A phenylalanine on the face of a helix marks this site on the lactose-specific EIIA component of the phosphotransferase system (PTS), from the Terrabacteria group. With nearby leucine, alanine and tyrosine residues, it forms a hydrophobic strip bordered by charged side chains. The binder is a nanobody that meets this surface mainly through its CDR2 and CDR3 loops.

Target sequence: MNREEATLLGFEIVAYAGDARSKLLEALNAAQAGEYDRAEELVAAADDCIVDAHKAQTSLLAKEAQGDDIELSVTLMHGQDHLMTTILLKDLMKHLIELYKRGS

Starting nanobody sequence: DVQLVESGGGLVQPGGSLRLSCAASGFTIRSYALSWFRQAPGKEREFIGAIVGERGAAYYADSEKGRFTISRDNSKNTLYLQMNSLRPEDTAVYYCAASEGLSLLDEDSIEYWGQGTLVTVSS

Predicted structure:
């Protein structure tokens, strides 16, 4: 995998993780407004985006397992960081939505 | 049925501009990567750029930075390529393509291709 291919893969991961993060933040806005069913729908939709990002990440692991050299790309590394922080945000969502429910 | 139909090609003078359209039908866009390729006479098809994800993040090949802009209008289900400062070496058949995810540079992984639209840049 050359640098251009690794950069494109990283860009794709960032794009899907970004879509998920946007939905998770909108879910918090919905919960703040008392729209809890909509918040849960947005969390579920974000999970679908995370699945797409994870598929992209898994293709990288498969290439490494085949013994392919993978050129360094800062964008690919950033994609990993973006995905991990987005997954953390998703894991917190039940707690954050519950806080809004109790605070109303 | 998925269809991709390019339009907007034609004859243009060097330094001119063109906007290509790619009308898509028969699919939903949640995870689709939409891309532009071109093939000059006697050359291999080459990647120009792509738009990925629901928010429409755009990526461009290094060779095309600064002159071409990819955009999408979700209400019209249409992909666009704005080409400025055109040169004779931009003469090619331009294709739009769609795939579900990853393989924008791997033509064998492209699920759907348009028929192409010819752009000729000449005096």
């Amino acid at each position: 995998m050359n640098r251009e291919e690794a950069t494109l893969l990283g860009f794709e991961i960032v794009a899907y993780a970004g879509d998920a993060r946007s939905k998770l933040l909108e879910a918090l806005n919905a919960a703040q407004a008392g729209e809890y069913d909509r918040a849960e729908e947005l969390v579920a939709a974000a999970d679908d985006c995370i699945v797409d990002a994870h598929k992209a990440q898994t293709s990288l692991l498969a290439k490494e397992a085949q013994g392919d050299d993978i050129e360094l790309s800062v964008t690919l590394m950033h994609g990993q960081d973006h995905l991990m922080t987005t997954i953390l945000l998703k894991d917190l969502m039940k707690h954050l939505i519950e806080l809004y429910k109790r605070g109303s | 049925d998925v269809q991709l139909v390019e339009s907007g090609g034609g004859l243009v003078q060097p330094g001119g501009s063109l906007r290509l359209s790619c009308a898509a039908s028969g699919f939903t866009i949640r995870s689709y990567a939409l891309s532009w390729f071109r093939q000059a006479p006697g050359k291999e098809r080459e990647f120009i750029g792509a738009i990925v994800g629901e928010r429409g993040a755009a990526y461009y090949a290094d060779s095309e930075k600064g002159r071409f802009t990819i955009s999408r209008d979700n209400s019209k289900n249409t992909l666009y390529l704005q080409m400025n400062s055109l040169r004779p070496e931009d003469t090619a058949v331009y294709y739009c393509a769609a795939s579900e995810g990853l393989s924008l540079l791997d033509e064998d992984s492209i699920e759907y291709w348009g028929q192409g639209t010819l752009v000729t840049v000449s005096s």

Residues are numbered sequentially along each chain, without an antibody numbering scheme. All structures and effects on binding are computed rather than measured. Each design is made from, and compared with, the working design, meaning the best one so far.

## Design 1: R30N and L102R

The replacements R30N and L102R are together predicted to be neutral, and neither is kept. In CDR1, Arg30 lies against target Asp48 and forms a salt bridge with target Asp52, whereas Asn30 makes no lasting contact. In CDR3, Arg102 rests against target Lys55 as the leucine does, but brings two positive charges close together. Both changes look unfavorable, so the contacts do not explain the unchanged outcome.

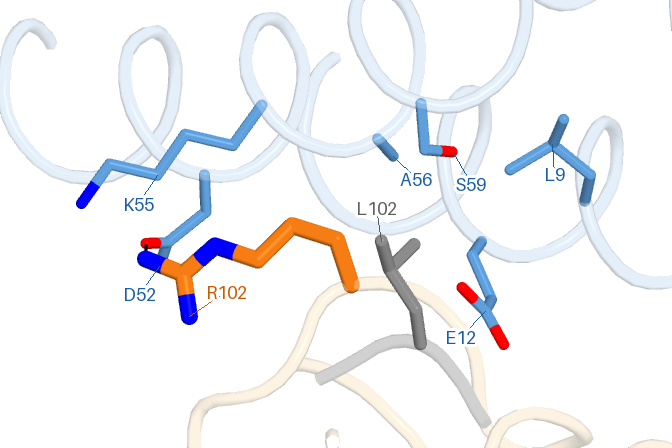
L102R is shown with the old side chain in gray, the new one in orange and target residues, including Glu12, Asp52 and Lys55, in blue. Each close-up shows one of several predicted models, with close polar atoms joined by dashes; the description keeps to bonds found in a majority of the models.

## Design 2: R55L and Y59P

Combining R55L with Y59P is predicted to impair binding severely. In the working design's CDR2, Arg55 forms a salt bridge and a backbone hydrogen bond with target Asp19, while Tyr59 covers target Leu8 and Phe11. The variant cannot be placed reliably on the target. Leucine removes the charge, and proline removes the aromatic ring and constrains the backbone, so either could be responsible.

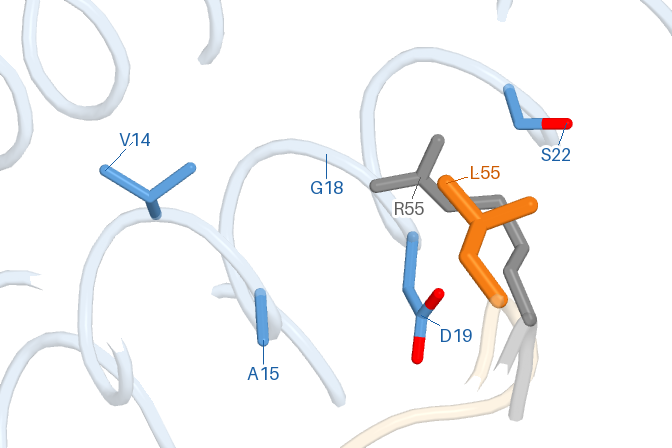
R55L is shown near target Ala15, Gly18 and Asp19.

## Design 3: S31N and G53Y

The pair S31N and G53Y is predicted to be strongly deleterious. Binder Ser31, in CDR1, has no persistent target contact, and Gly53, in CDR2, only grazes target Tyr16 and Asp19. No dependable arrangement emerges for the variant. A tyrosine may not fit where glycine lets the loop approach the helix, although the two replacements are not separated here.

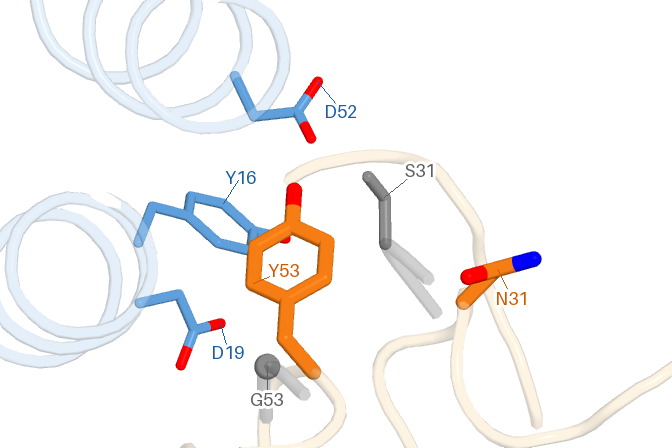
G53Y and S31N are shown with target Tyr16, Asp19 and Asp52, with the variant laid onto the earlier design's pose.

## Design 4: V52L and E54I

With V52L and E54I, binding is predicted to be greatly impaired. Binder Val52 sits against target Phe11, Ala15 and Tyr16, while binder Glu54 pairs with target Lys23 and hydrogen-bonds through its backbone to target Asp19. The variant's position is uncertain. Isoleucine cannot keep the salt bridge, and leucine branches differently from valine, so lost charge pairing, poorer fit or both may contribute.

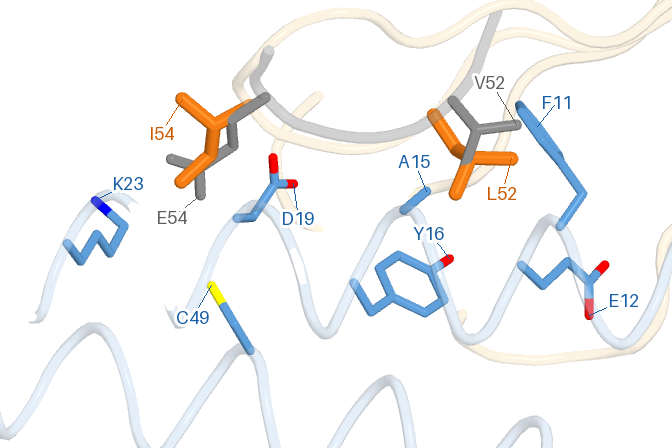
V52L and E54I are shown among target residues including Phe11, Tyr16, Asp19 and Lys23.

## Design 5: L102W and L105N

The CDR3 replacements L102W and L105N are predicted to impair binding. Beforehand, Leu102 contacts target Lys55, and Leu105 lies on target Glu5 and Leu8. The new contacts cannot be assigned with confidence. Tryptophan may be too bulky, or polar asparagine may be a poor partner for the target leucine.

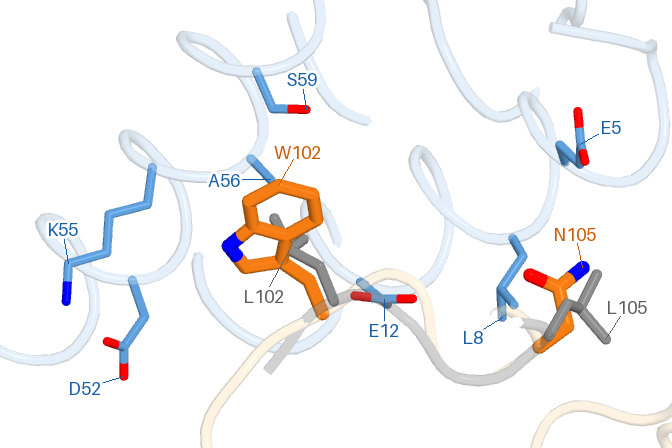
L102W and L105N are shown with target residues including Glu5, Leu8 and Lys55.

## Design 6: G53N and L105I

Together, G53N and L105I are predicted to be highly deleterious, and the starting sequence remains the working design. The variant has no reliable bound model, so the fate of the light contacts of Gly53 with target Tyr16 and Asp19, and of the packing of Leu105 on target Glu5 and Leu8, is unknown. A second large loss on replacing Gly53 casts suspicion on that position without clearing L105I.

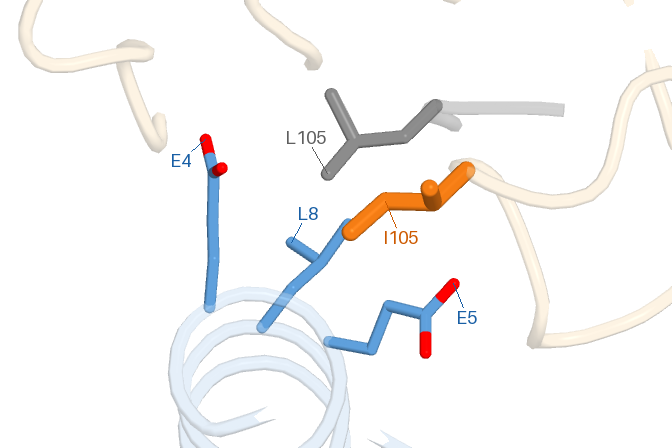
L105I is shown beside target Glu4, Glu5 and Leu8.

## Design 7: A58I and L102G

The combination of A58I and L102G is predicted to improve binding, and both enter the working design. Binder position 58 only brushes target Phe11, before and after. Gly102 gives up the leucine's packing on target Lys55 for light contacts with target Glu12, Asp52, Lys55, Ala56 and Ser59. The backbone of binder Ser103 gains a hydrogen bond to target Ser59, although binder Glu100 now lies near the similarly charged target Asp52. Glycine may let CDR3 settle closer, but a contribution from Ile58 cannot be excluded.

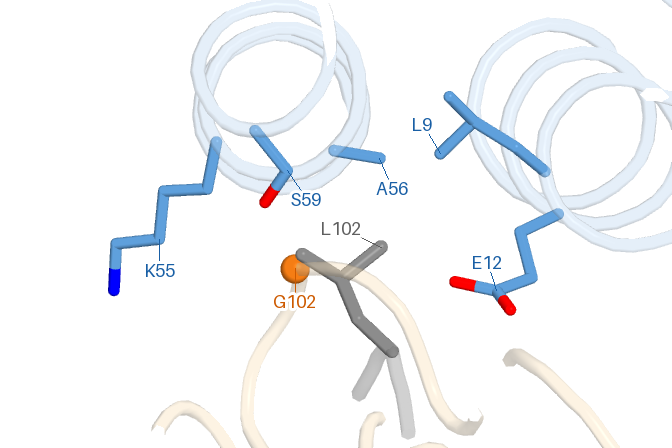
L102G is shown with target residues including Glu12, Lys55 and Ser59.

## Design 8: R55I

On its own, R55I is predicted to be deleterious. Ile55 packs against target Ala15 and Asp19 and keeps the backbone hydrogen bond to Asp19. It loses the arginine's salt bridge to that aspartate, its hydrogen bond to the target Ala15 backbone and its contact with target Gly18. The bond from binder Ser103 to target Ser59 also disappears. Hydrophobic contact appears not to compensate for the polar interactions of arginine.

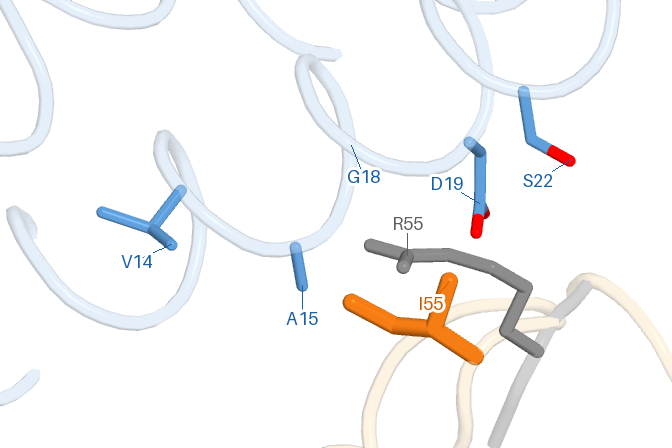
R55I is shown near target Ala15, Gly18 and Asp19.

## Design 9: S103G

The replacement S103G is predicted to leave binding about the same and is not retained. Gly103 lightly touches target Leu9, Glu12 and Ser59, without the hydrogen bond to Ser59. Target Glu12 exchanges a backbone hydrogen bond with binder Leu104 for one with Gly102, and binder Asp106 gains a salt bridge to target Lys63. These gains and losses plausibly cancel.

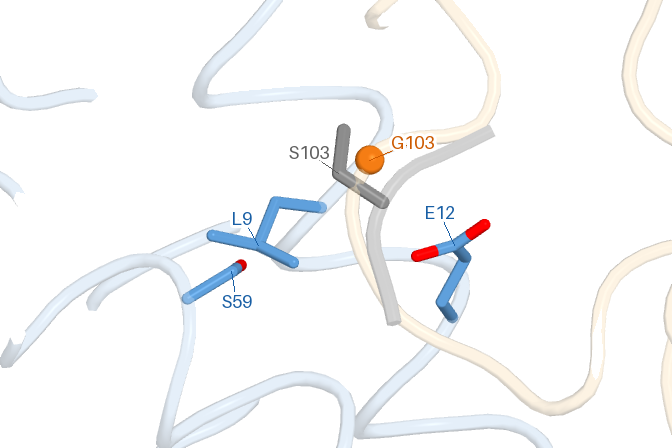
S103G is shown with target Leu9, Glu12 and Ser59.

## Design 10: A33G and R55I

Pairing A33G with R55I is predicted to impair binding. In CDR1, Gly33 forms a backbone hydrogen bond to target Tyr16, which the alanine scarcely reaches, and binder Glu54 gains contact with target Asp19. However, Ile55 again lacks the salt bridge, binder Ser103 loses its bond to target Ser59, and binder Leu104 no longer packs against target Leu8. The new contacts seem insufficient to offset these losses.

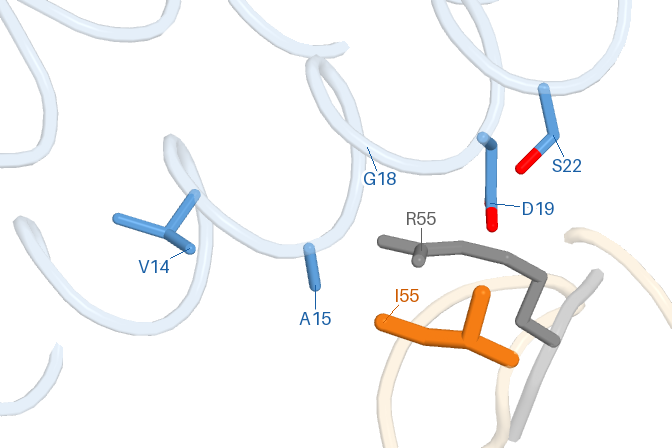
R55I is shown alongside target Val14, Ala15, Gly18, Asp19 and Ser22.

## Design 11: V52I

The single replacement V52I is predicted to be beneficial and joins the working design. Ile52 contacts the same target residues as the valine: Phe11, Glu12, Ala15 and Tyr16. Isoleucine keeps valine's branching next to the backbone and adds one carbon, which probably fills this largely hydrophobic patch more completely. The gain comes despite loss of the hydrogen bond between binder Ser103 and target Ser59.

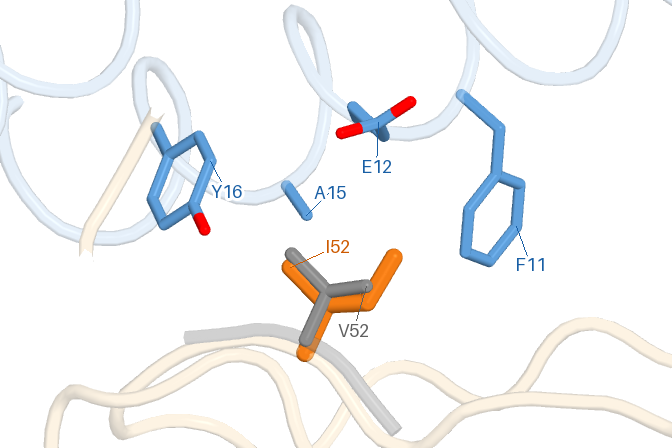
V52I is shown against target Phe11, Glu12, Ala15 and Tyr16.

## Design 12: G53H

Introducing G53H is predicted to impair binding severely. Where glycine makes only glancing contact, His53 packs against target Tyr16, Asp19 and Asp52 and hydrogen-bonds to both aspartates. Binder Gly102 also gains backbone hydrogen bonds to target Tyr16 and Asp52. Yet binder Arg55 loses its salt bridge to target Asp19 and its bond to target Ala15. The histidine may displace interactions worth more than those it adds. As all the Gly53 variants fare poorly, the loop probably has little room for a side chain here.

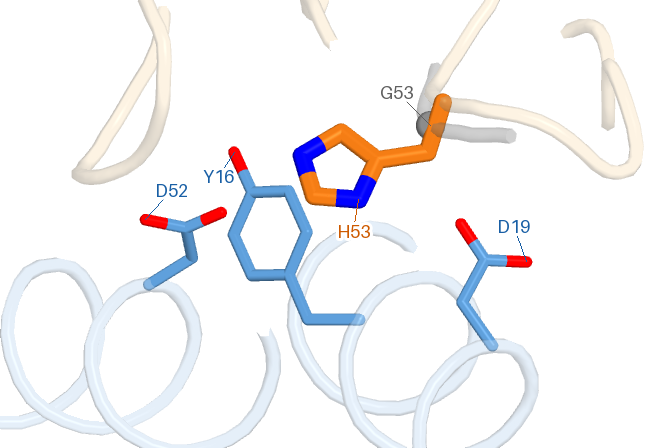
G53H is shown with target Tyr16, Asp19 and Asp52.

## Design 13: I52H

The effect of I52H is predicted to be strongly deleterious. His52 keeps contact with target Glu12 and Ala15 but loses the isoleucine's packing on target Phe11 and Tyr16. CDR3 gains hydrogen bonds to target Tyr16 and Glu12, while those from binder Arg55 to target Ala15 and from binder Glu100 to target Lys55 vanish. A flat, polar ring seems a poor substitute for a branched aliphatic group between the two aromatic residues.

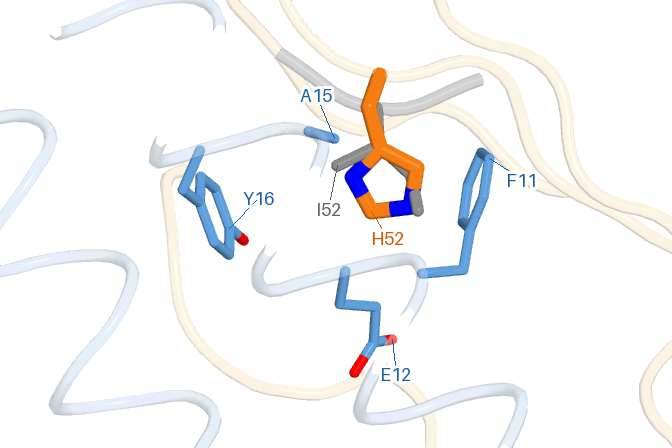
I52H is shown beside target Phe11, Glu12, Ala15 and Tyr16.

## Design 14: Y59M and L105V

Jointly, Y59M and L105V are predicted to impair binding. Binder Met59 still contacts target Leu8 and Phe11, though without an aromatic ring. Val105 retains target Glu5 and Leu8 but no longer reaches target Met1 and Leu9, as Leu105 does in the working design. Either replacement could leave the hydrophobic strip less well covered.

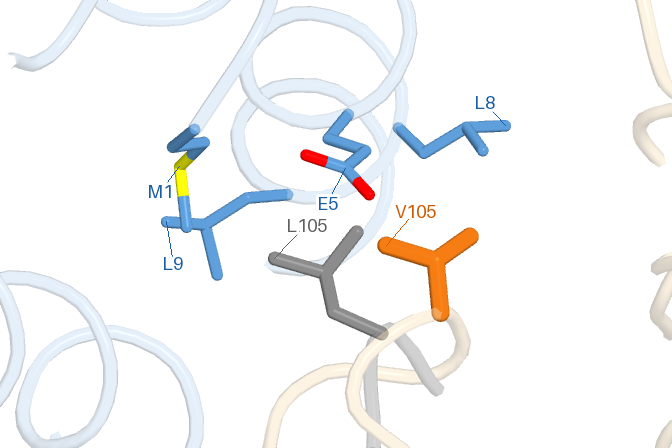
L105V is shown with target Met1, Glu5, Leu8 and Leu9.

## Design 15: G102Y

The replacement G102Y is predicted to be highly deleterious. Despite its size, Tyr102 only skims target Glu12, Tyr16 and Lys55. Binder Glu100 loses its backbone hydrogen bond to target Lys55, and binder Leu104 loses its packing on target Leu8. The ring probably disturbs the close approach that glycine allows CDR3.

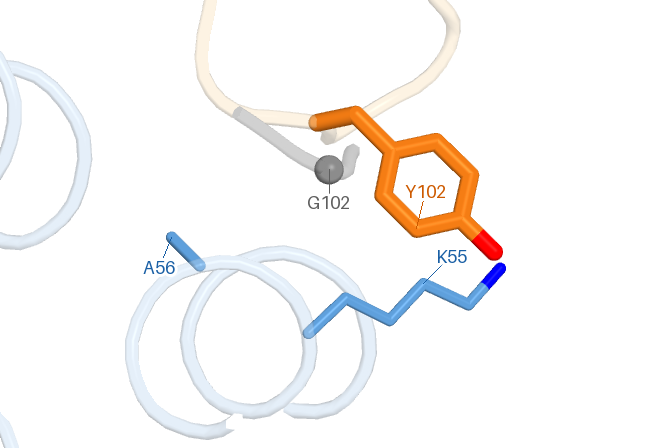
G102Y is shown near target Lys55 and Ala56.

## Design 16: S103L

The outcome of S103L is predicted to be neutral, so the working design keeps its serine. Leu103 turns slight contacts into packing against target Leu9 and Ser59 and also reaches target Lys63. Meanwhile, the backbone hydrogen bonds from binder Glu100 to target Lys55 and from binder Leu104 to target Glu12 are lost, which may cancel the benefit.

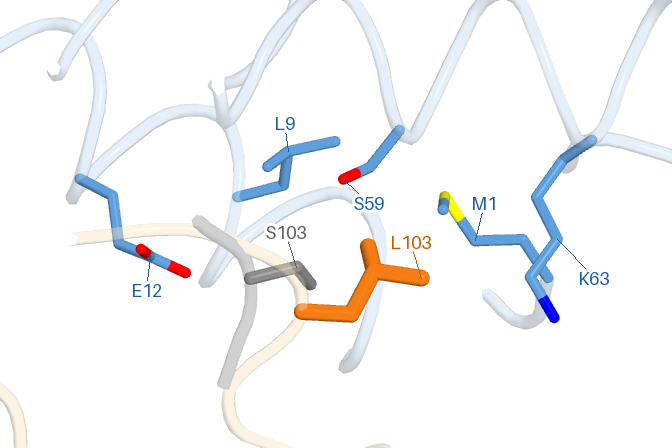
S103L is shown with target residues including Leu9, Ser59 and Lys63.

## Design 17: E100N and S103F

Together, E100N and S103F are predicted to improve binding, and both are kept. Asn100 preserves the backbone hydrogen bond to target Lys55 while removing a negative charge near target Asp52. Phe103 spreads across target Met1, Glu5, Leu8, Leu9 and Lys63, and its backbone bonds to target Ser59, although binder Leu105 loses contact with target Glu5. Reduced repulsion and broader packing are both plausible causes, and their shares cannot be separated.

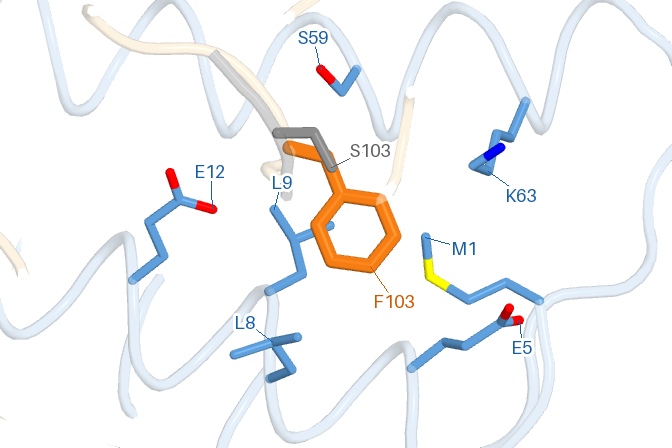
S103F is shown among target residues including Met1, Leu8, Leu9 and Lys63.

## The resulting interface

Design 17 is the best overall, carrying V52I, A58I, E100N, L102G and S103F. It is predicted to bind far better than the starting nanobody, and its interface is modelled with moderate confidence.

Final sequence: DVQLVESGGGLVQPGGSLRLSCAASGFTIRSYALSWFRQAPGKEREFIGAIIGERGAIYYADSEKGRFTISRDNSKNTLYLQMNSLRPEDTAVYYCAASNGGFLLDEDSIEYWGQGTLVTVSS

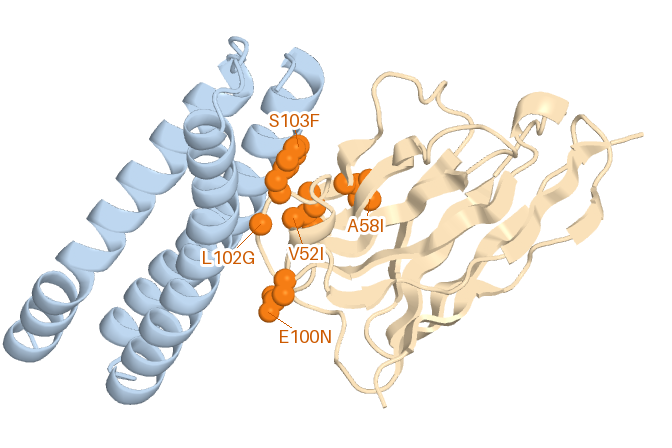
The final complex is shown with the target in pale blue, the binder in pale orange and side chains that differ from the start as orange spheres.

In CDR2, the predictions favor isoleucine at binder position 52, against target Phe11 and Tyr16, followed by glycine at 53 and arginine at 55 to pair with target Asp19. They also support keeping binder Glu54 opposite target Lys23, and binder Tyr59 and the CDR3 residue Leu105 over target Leu8, although these are only ever replaced alongside another residue.

Elsewhere in CDR3, the predictions favor glycine at 102 and, as a pair, uncharged asparagine at 100 and phenylalanine at 103, with Leu104 resting on target Leu8 and Glu12. They disfavor a side chain at binder position 53, a polar ring at 52, an aliphatic residue at 55 and a large aromatic residue at 102. Added contacts are not predicted to be enough in themselves, particularly when they come at the cost of the salt bridge to target Asp19.